# Mutating a minibinder against a bacterial cupin

The target is a bacterial cupin: MNYEPINLADKFSKFSEHWSPKIIAQMNEYQFKLVKFQGEFVWHNHSDTDEVFIVIHGEMTIHFKDGDAIIKDGEMFIIPKGMEHKTSAQHECQAMLVEIAKTINTGDIVGEKTAIDGIWI

The starting binder: RPITAYELVERIFRYIRENFPDPNQQRGAEMLLLQQLNEAREKGDSEEEAVAVLRKYRSNVRESAEERRARAAARARQ

A model of the two together, with the target as the first chain:
Amino acid sequence: MNYEPINLADKFSKFSEHWSPKIIAQMNEYQFKLVKFQGEFVWHNHSDTDEVFIVIHGEMTIHFKDGDAIIKDGEMFIIPKGMEHKTSAQHECQAMLVEIAKTINTGDIVGEKTAIDGIWI
Amino acid sequence: RPITAYELVERIFRYIRENFPDPNQQRGAEMLLLQQLNEAREKGDSEEEAVAVLRKYRSNVRESAEERRARAAARARQ
């Protein structure tokens, strides 16, 4: 058994890309990912899965069609499956995303059989 | 003839690349599109149902691009 805890600040120091989640752990079917972002992303939903954002540093907004959730340093929010949402941050936000692990097979759709896996750090 | 899911994915990928300047946002939006379609296929959705999911996502991407451009234009006037 490895008794070394995962240091989040150390993991954040390993990448600088925005909008590019990095997997740092998996517990059962759930992956824990770190993400950095600034600006706004696209409206979307996940029809079958909830997802969790935990703000480690900074502040983010999750926009819904009927309201907003502002998530500050040390806070978390669960986005229920099926809810249209868009994420944004005025300044760089460092957050943890927790969600069910997904494998995407693109072969039938784009003429290429490829399983797209996440990036571990 | 009706558009296929494959043809619609290609059109949405092109739109994303033309309207989102950040390569990581492009990749993220493309991955979300593929994830949407993968979820539809895992549920056993028909071709028509898959196309409907993609049309909804296309609408979301267009709305997001418009909002981004409006915000950028407002910032430039300050």

All structures here are computed, and each verdict on binding is a prediction rather than a measurement.

## Trial 1

Problem: Will Q35->P/E67->V let the binder engage the target more strongly?

Solution: No, far less strongly, by prediction. The starting design remains the baseline. Binder Q35 (helix 2) lies against target K102, and binder E67 (helix 3) bonds to target W43 and K86. The mutant cannot be placed reliably. Proline may disrupt the helix, but neither mutation is tested alone.

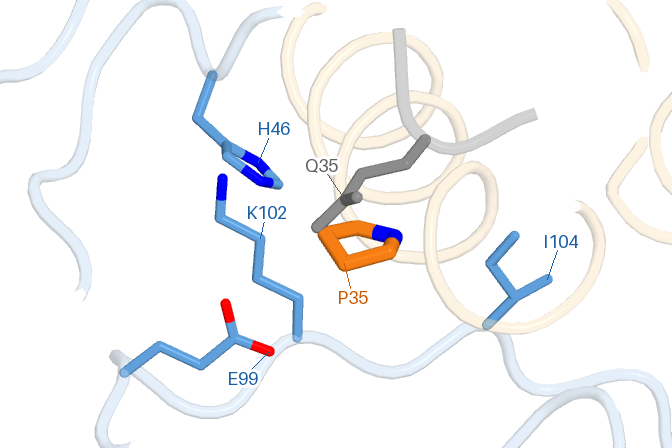
Q35->P near target H46, K102 and I104, with the old side chain gray, the new one orange and target residues blue. Each close-up shows one of several predicted models, with close polar atoms joined by dashes; only those that persist from model to model count as bonds in the text.

## Trial 2

Problem: What is your best estimate of how E10->K/Q25->M/E67->L affects binding?

Solution: It preserves binding, by this estimate, and the baseline stays. Binder K10 only grazes target I109. M25 still rests on target W19 and F41 but loses a hydrogen bond to E40's backbone. Binder L67 gives up its polar bonds, though escaping repulsion from target E40 may compensate.

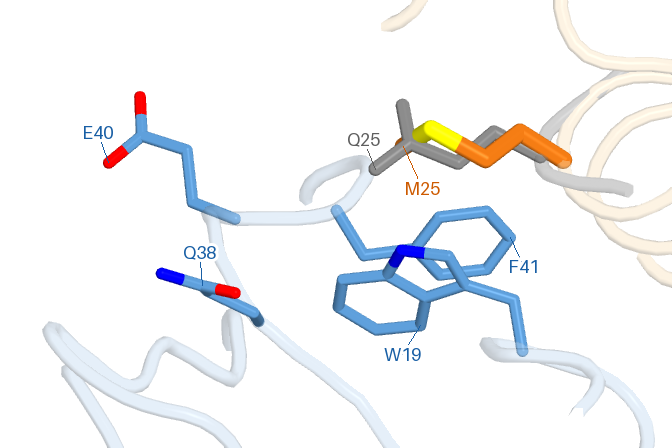
Q25->M near target W19, E40 and F41.

## Trial 3

Problem: Rate K56->H as a modification to binding.

Solution: Beneficial, most likely, and it becomes the baseline. In binder helix 3, lysine hardly reaches target E84, whereas histidine hydrogen-bonds to it. The shorter, stiffer side chain probably holds its donor in place better.

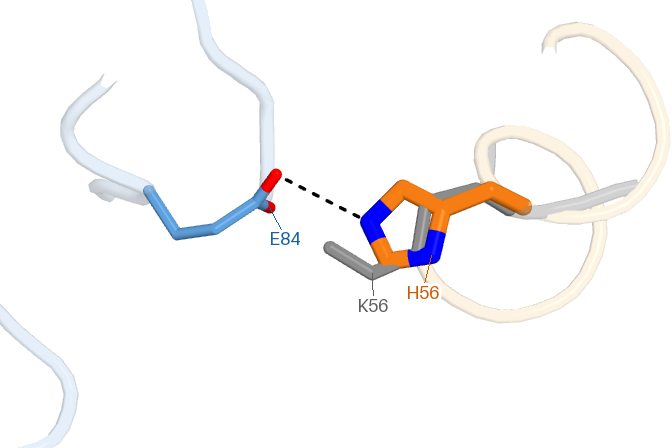
K56->H beside target E84.

## Trial 4

Problem: Would you expect N38->G/H56->R to destabilise the complex?

Solution: Yes, it is likely destabilised, so the baseline stays. Glycine in binder helix 2 loses hydrogen bonds to the backbone of target T103 and N105, plus packing on I104. Binder R56, like the earlier lysine, only skims target E84. Either loss could be responsible.

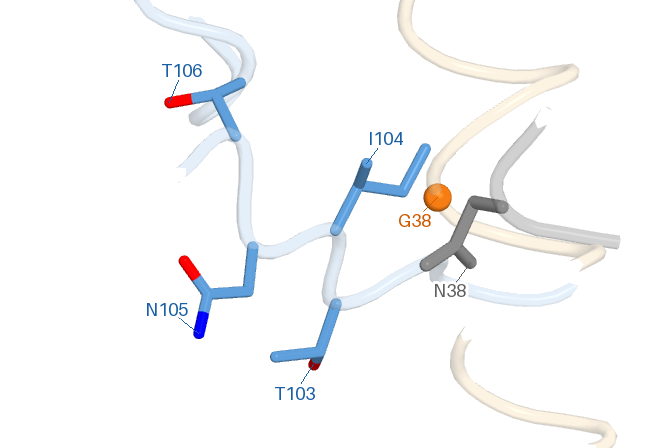
N38->G near target T103, I104 and N105.

## Trial 5

Problem: With Y6->R/Q35->E/R71->T in the binder, would the complex be more or less stable?

Solution: More stable, as modelled, and all three carry forward. Binder R6 (helix 1) keeps tyrosine's contact with target I109 and adds hydrogen bonds to the D108 and I109 backbone. Binder E35 gains a salt bridge to target K102 and a hydrogen bond to H46. Binder T71 gives up a salt bridge to target E40 but removes a positive charge near K86. Their separate contributions are unknown.

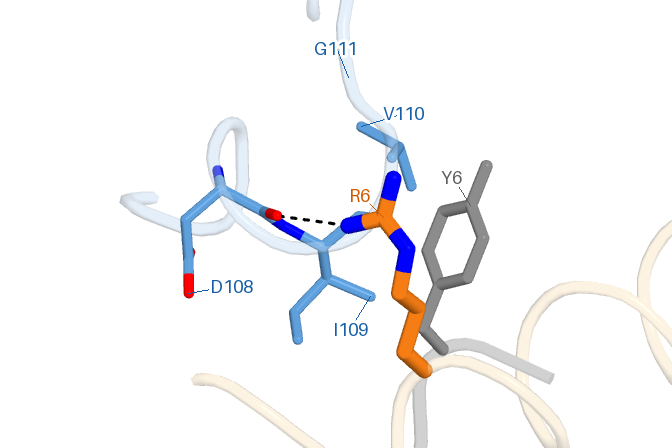
Y6->R near target D108, I109 and V110.

## Trial 6

Problem: Estimate whether F20->M/E30->D/E67->D improves, impairs or maintains binding.

Solution: It likely impairs binding, and the baseline stays. Binder loop residue 20 loosens its hold on target V42, while binder D30 sits near target E112, a like charge. The shorter binder D67 no longer reaches target W43 or K86, although trial 2 tolerated losing those bonds.

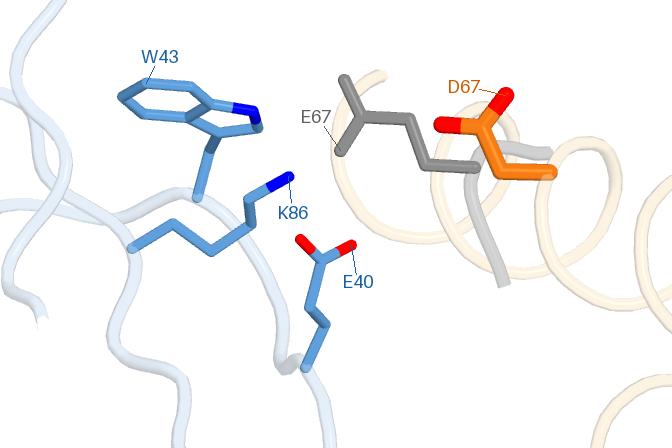
E67->D near target E40, W43 and K86.

## Trial 7

Problem: Will R27->W/H56->E/S64->I tighten the binder's hold?

Solution: No, the predicted hold is far weaker, so the baseline stays. Binder W27 touches target I116 much as arginine does. Binder E56 loses the bond to target E84, plausibly through repulsion. Binder I64 (helix 3) still meets target V42 but lacks the hydroxyl to bond with W43's backbone.

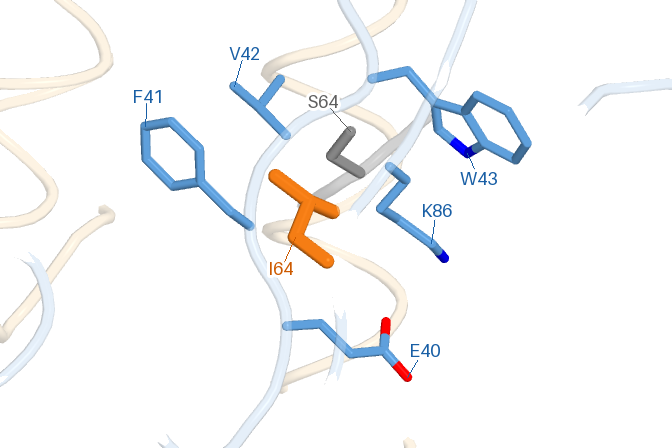
S64->I near target E40, V42 and W43.

## Trial 8

Problem: By your best estimate, does E39->D/R41->Y strengthen, weaken or preserve binding?

Solution: It is estimated to preserve binding, leaving the baseline unchanged. In binder helix 2, D39 retains links to target S47 and K102 but loses a backbone bond and approaches acidic D48. Binder Y41 keeps contact with target I109 while dropping bonds to N105 and D108, which suggests these are dispensable.

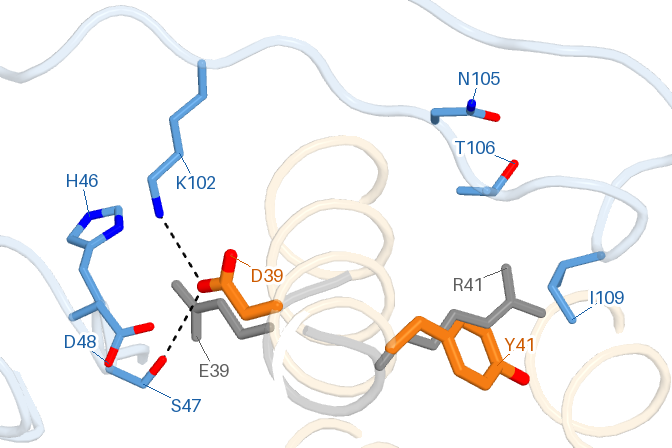
E39->D/R41->Y near target S47, D48, K102 and I109.

## Trial 9

Problem: How would you rate R6->Q/Q25->T for binding?

Solution: Harmful, most likely, and neither is kept. Binder Q6 still touches target I109 but loses arginine's backbone hydrogen bonds. Binder T25 keeps target F41 yet loses W19 and the bond to E40. Both side chains may be too short.

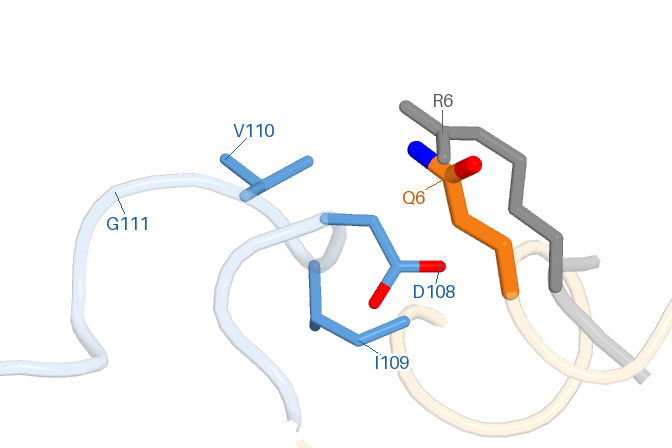
R6->Q near target D108 and I109.

## Trial 10

Problem: Would you expect N60->L/S64->G to destabilise the complex?

Solution: Yes, it is likely much less stable, and the baseline stays. In binder helix 3, L60 still lies against target W43 but cannot hydrogen-bond to E84. Binder G64 loses both target V42 and W43's backbone. Neighbouring polar anchors thus disappear together.

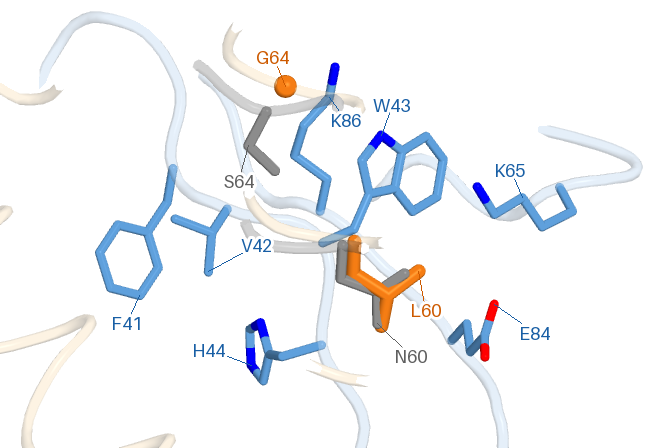
N60->L/S64->G near target V42, W43 and E84.

## Trial 11

Problem: Would E30->R/N60->Y make the complex more or less stable?

Solution: Less stable, by prediction, so neither is kept. Binder residue 30 has no lasting target contact either way. Binder Y60 retains target W43 and E84, adding packing on H44 and a hydrogen bond to N45. These contacts do not explain the decline.

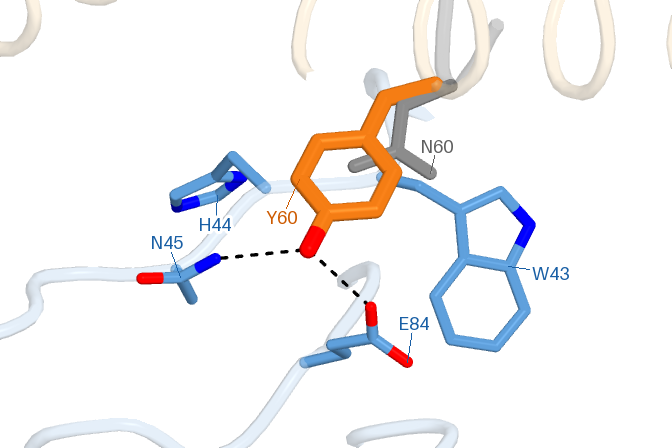
N60->Y near target W43, H44, N45 and E84.

## Trial 12

Problem: Estimate whether Q25->E/N60->G improves, impairs or maintains binding.

Solution: It likely impairs binding severely, and the baseline stays. Binder E25 (helix 2) largely loses target W19 and F41, perhaps because its charge suits neither those rings nor acidic E40. Binder G60 only brushes target W43 and loses E84.

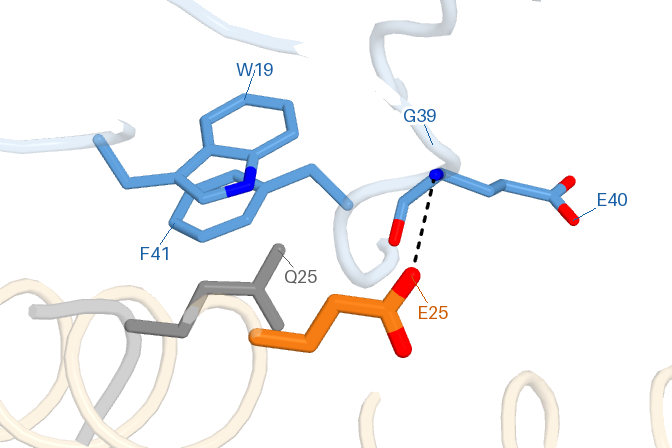
Q25->E near target W19, E40 and F41.

## Trial 13

Problem: Will V9->L/N60->V let the binder engage more strongly?

Solution: No, the model predicts far weaker engagement, so the baseline stays. Binder L9 (helix 1) rests on target I109 as valine does, though binder R6 stops packing there. Binder V60 keeps target W43 but loses the E84 hydrogen bond, as in the other steep declines involving this position.

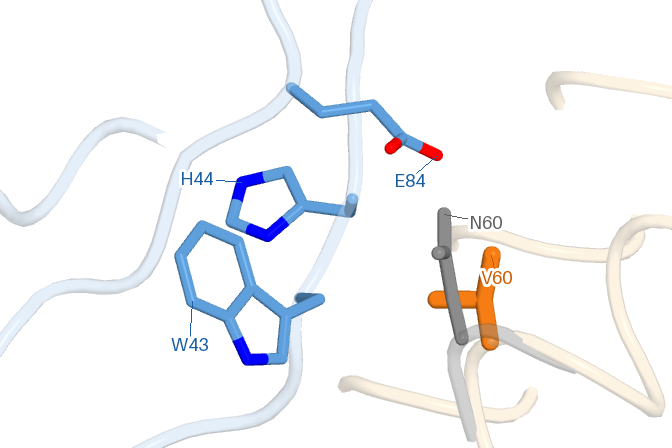
N60->V near target W43 and E84.

## Trial 14

Problem: What is your best estimate of the effect of R17->Q/E63->Y on binding?

Solution: It weakens binding, by this estimate, and neither is kept. Binder Q17 gains only a glancing contact with target K113. Binder Y63 (helix 3) stays against target W43 but loses the salt bridge to K65, a plausible cost.

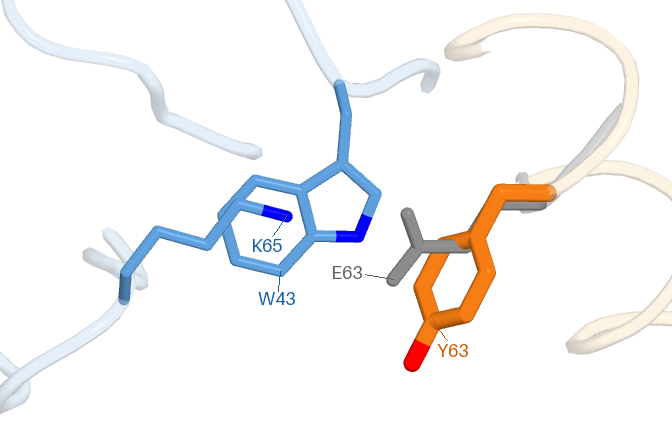
E63->Y near target W43 and K65.

## Trial 15

Problem: Rate S64->G as a modification to binding.

Solution: Very harmful, most likely, and the baseline stays. Glycine loses the bond to target W43's backbone and most contact with V42. Binder E63 and E67 also lose contacts, suggesting that serine positions this stretch of helix. This mutation alone could account for trial 10.

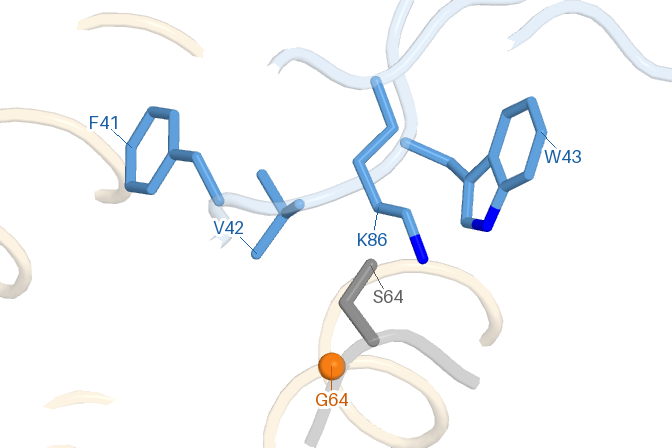
S64->G near target V42 and W43.

## Trial 16

Problem: Would you expect Q25->F/Q36->Y to destabilise the complex?

Solution: No, it is likely stabilised, and both carry forward. Binder F25 gives up the bond to target E40 but packs against W19, F41 and now V42, a hydrophobic patch suited to a ring. Binder Y36 (helix 2) preserves glutamine's bond to target N45's backbone. The added packing may explain the gain, though it is not tested alone.

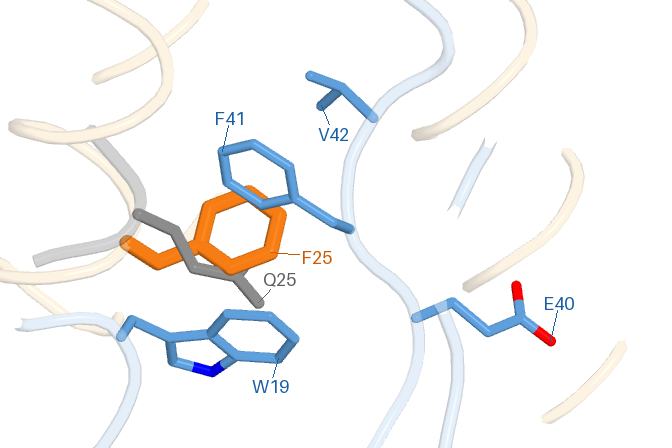
Q25->F near target W19, F41 and V42.

## What the target wants

The best design carries Y6->R/Q25->F/Q35->E/Q36->Y/K56->H/R71->T and is predicted to bind far better than the start: RPITARELVERIFRYIRENFPDPNFQRGAEMLLLEYLNEAREKGDSEEEAVAVLRHYRSNVRESAEERRATAAARARQ

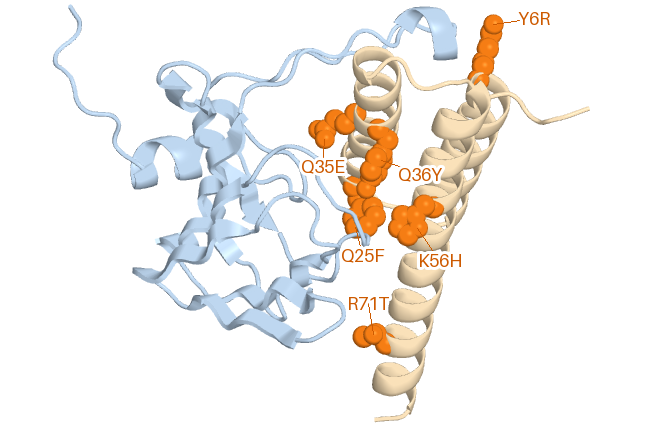
The final complex, with the target pale blue, the binder pale orange and side chains that differ from the start as orange spheres.

On binder helix 3, the predictions favor precise hydrogen bonding: serine at 64 for target W43's backbone, and histidine at 56 and asparagine at 60 for target E84. Glutamate at binder 63 pairs with target K65. Only positions 56 and 64 are tested singly.

On binder helix 2, they favor an aromatic at 25 against target W19, F41 and V42, an acid at 35 near target K102, and asparagine at 38 for the target backbone. On helix 1, arginine at 6 reaches the backbone of target D108 and I109. Binder positions 39, 41 and 67 appear more tolerant.

The predictions argue against glycine at binder 38, 60 or 64, proline at 35, acids at 25 or 56, and hydrophobic replacements for the polar anchors at 60 and 64.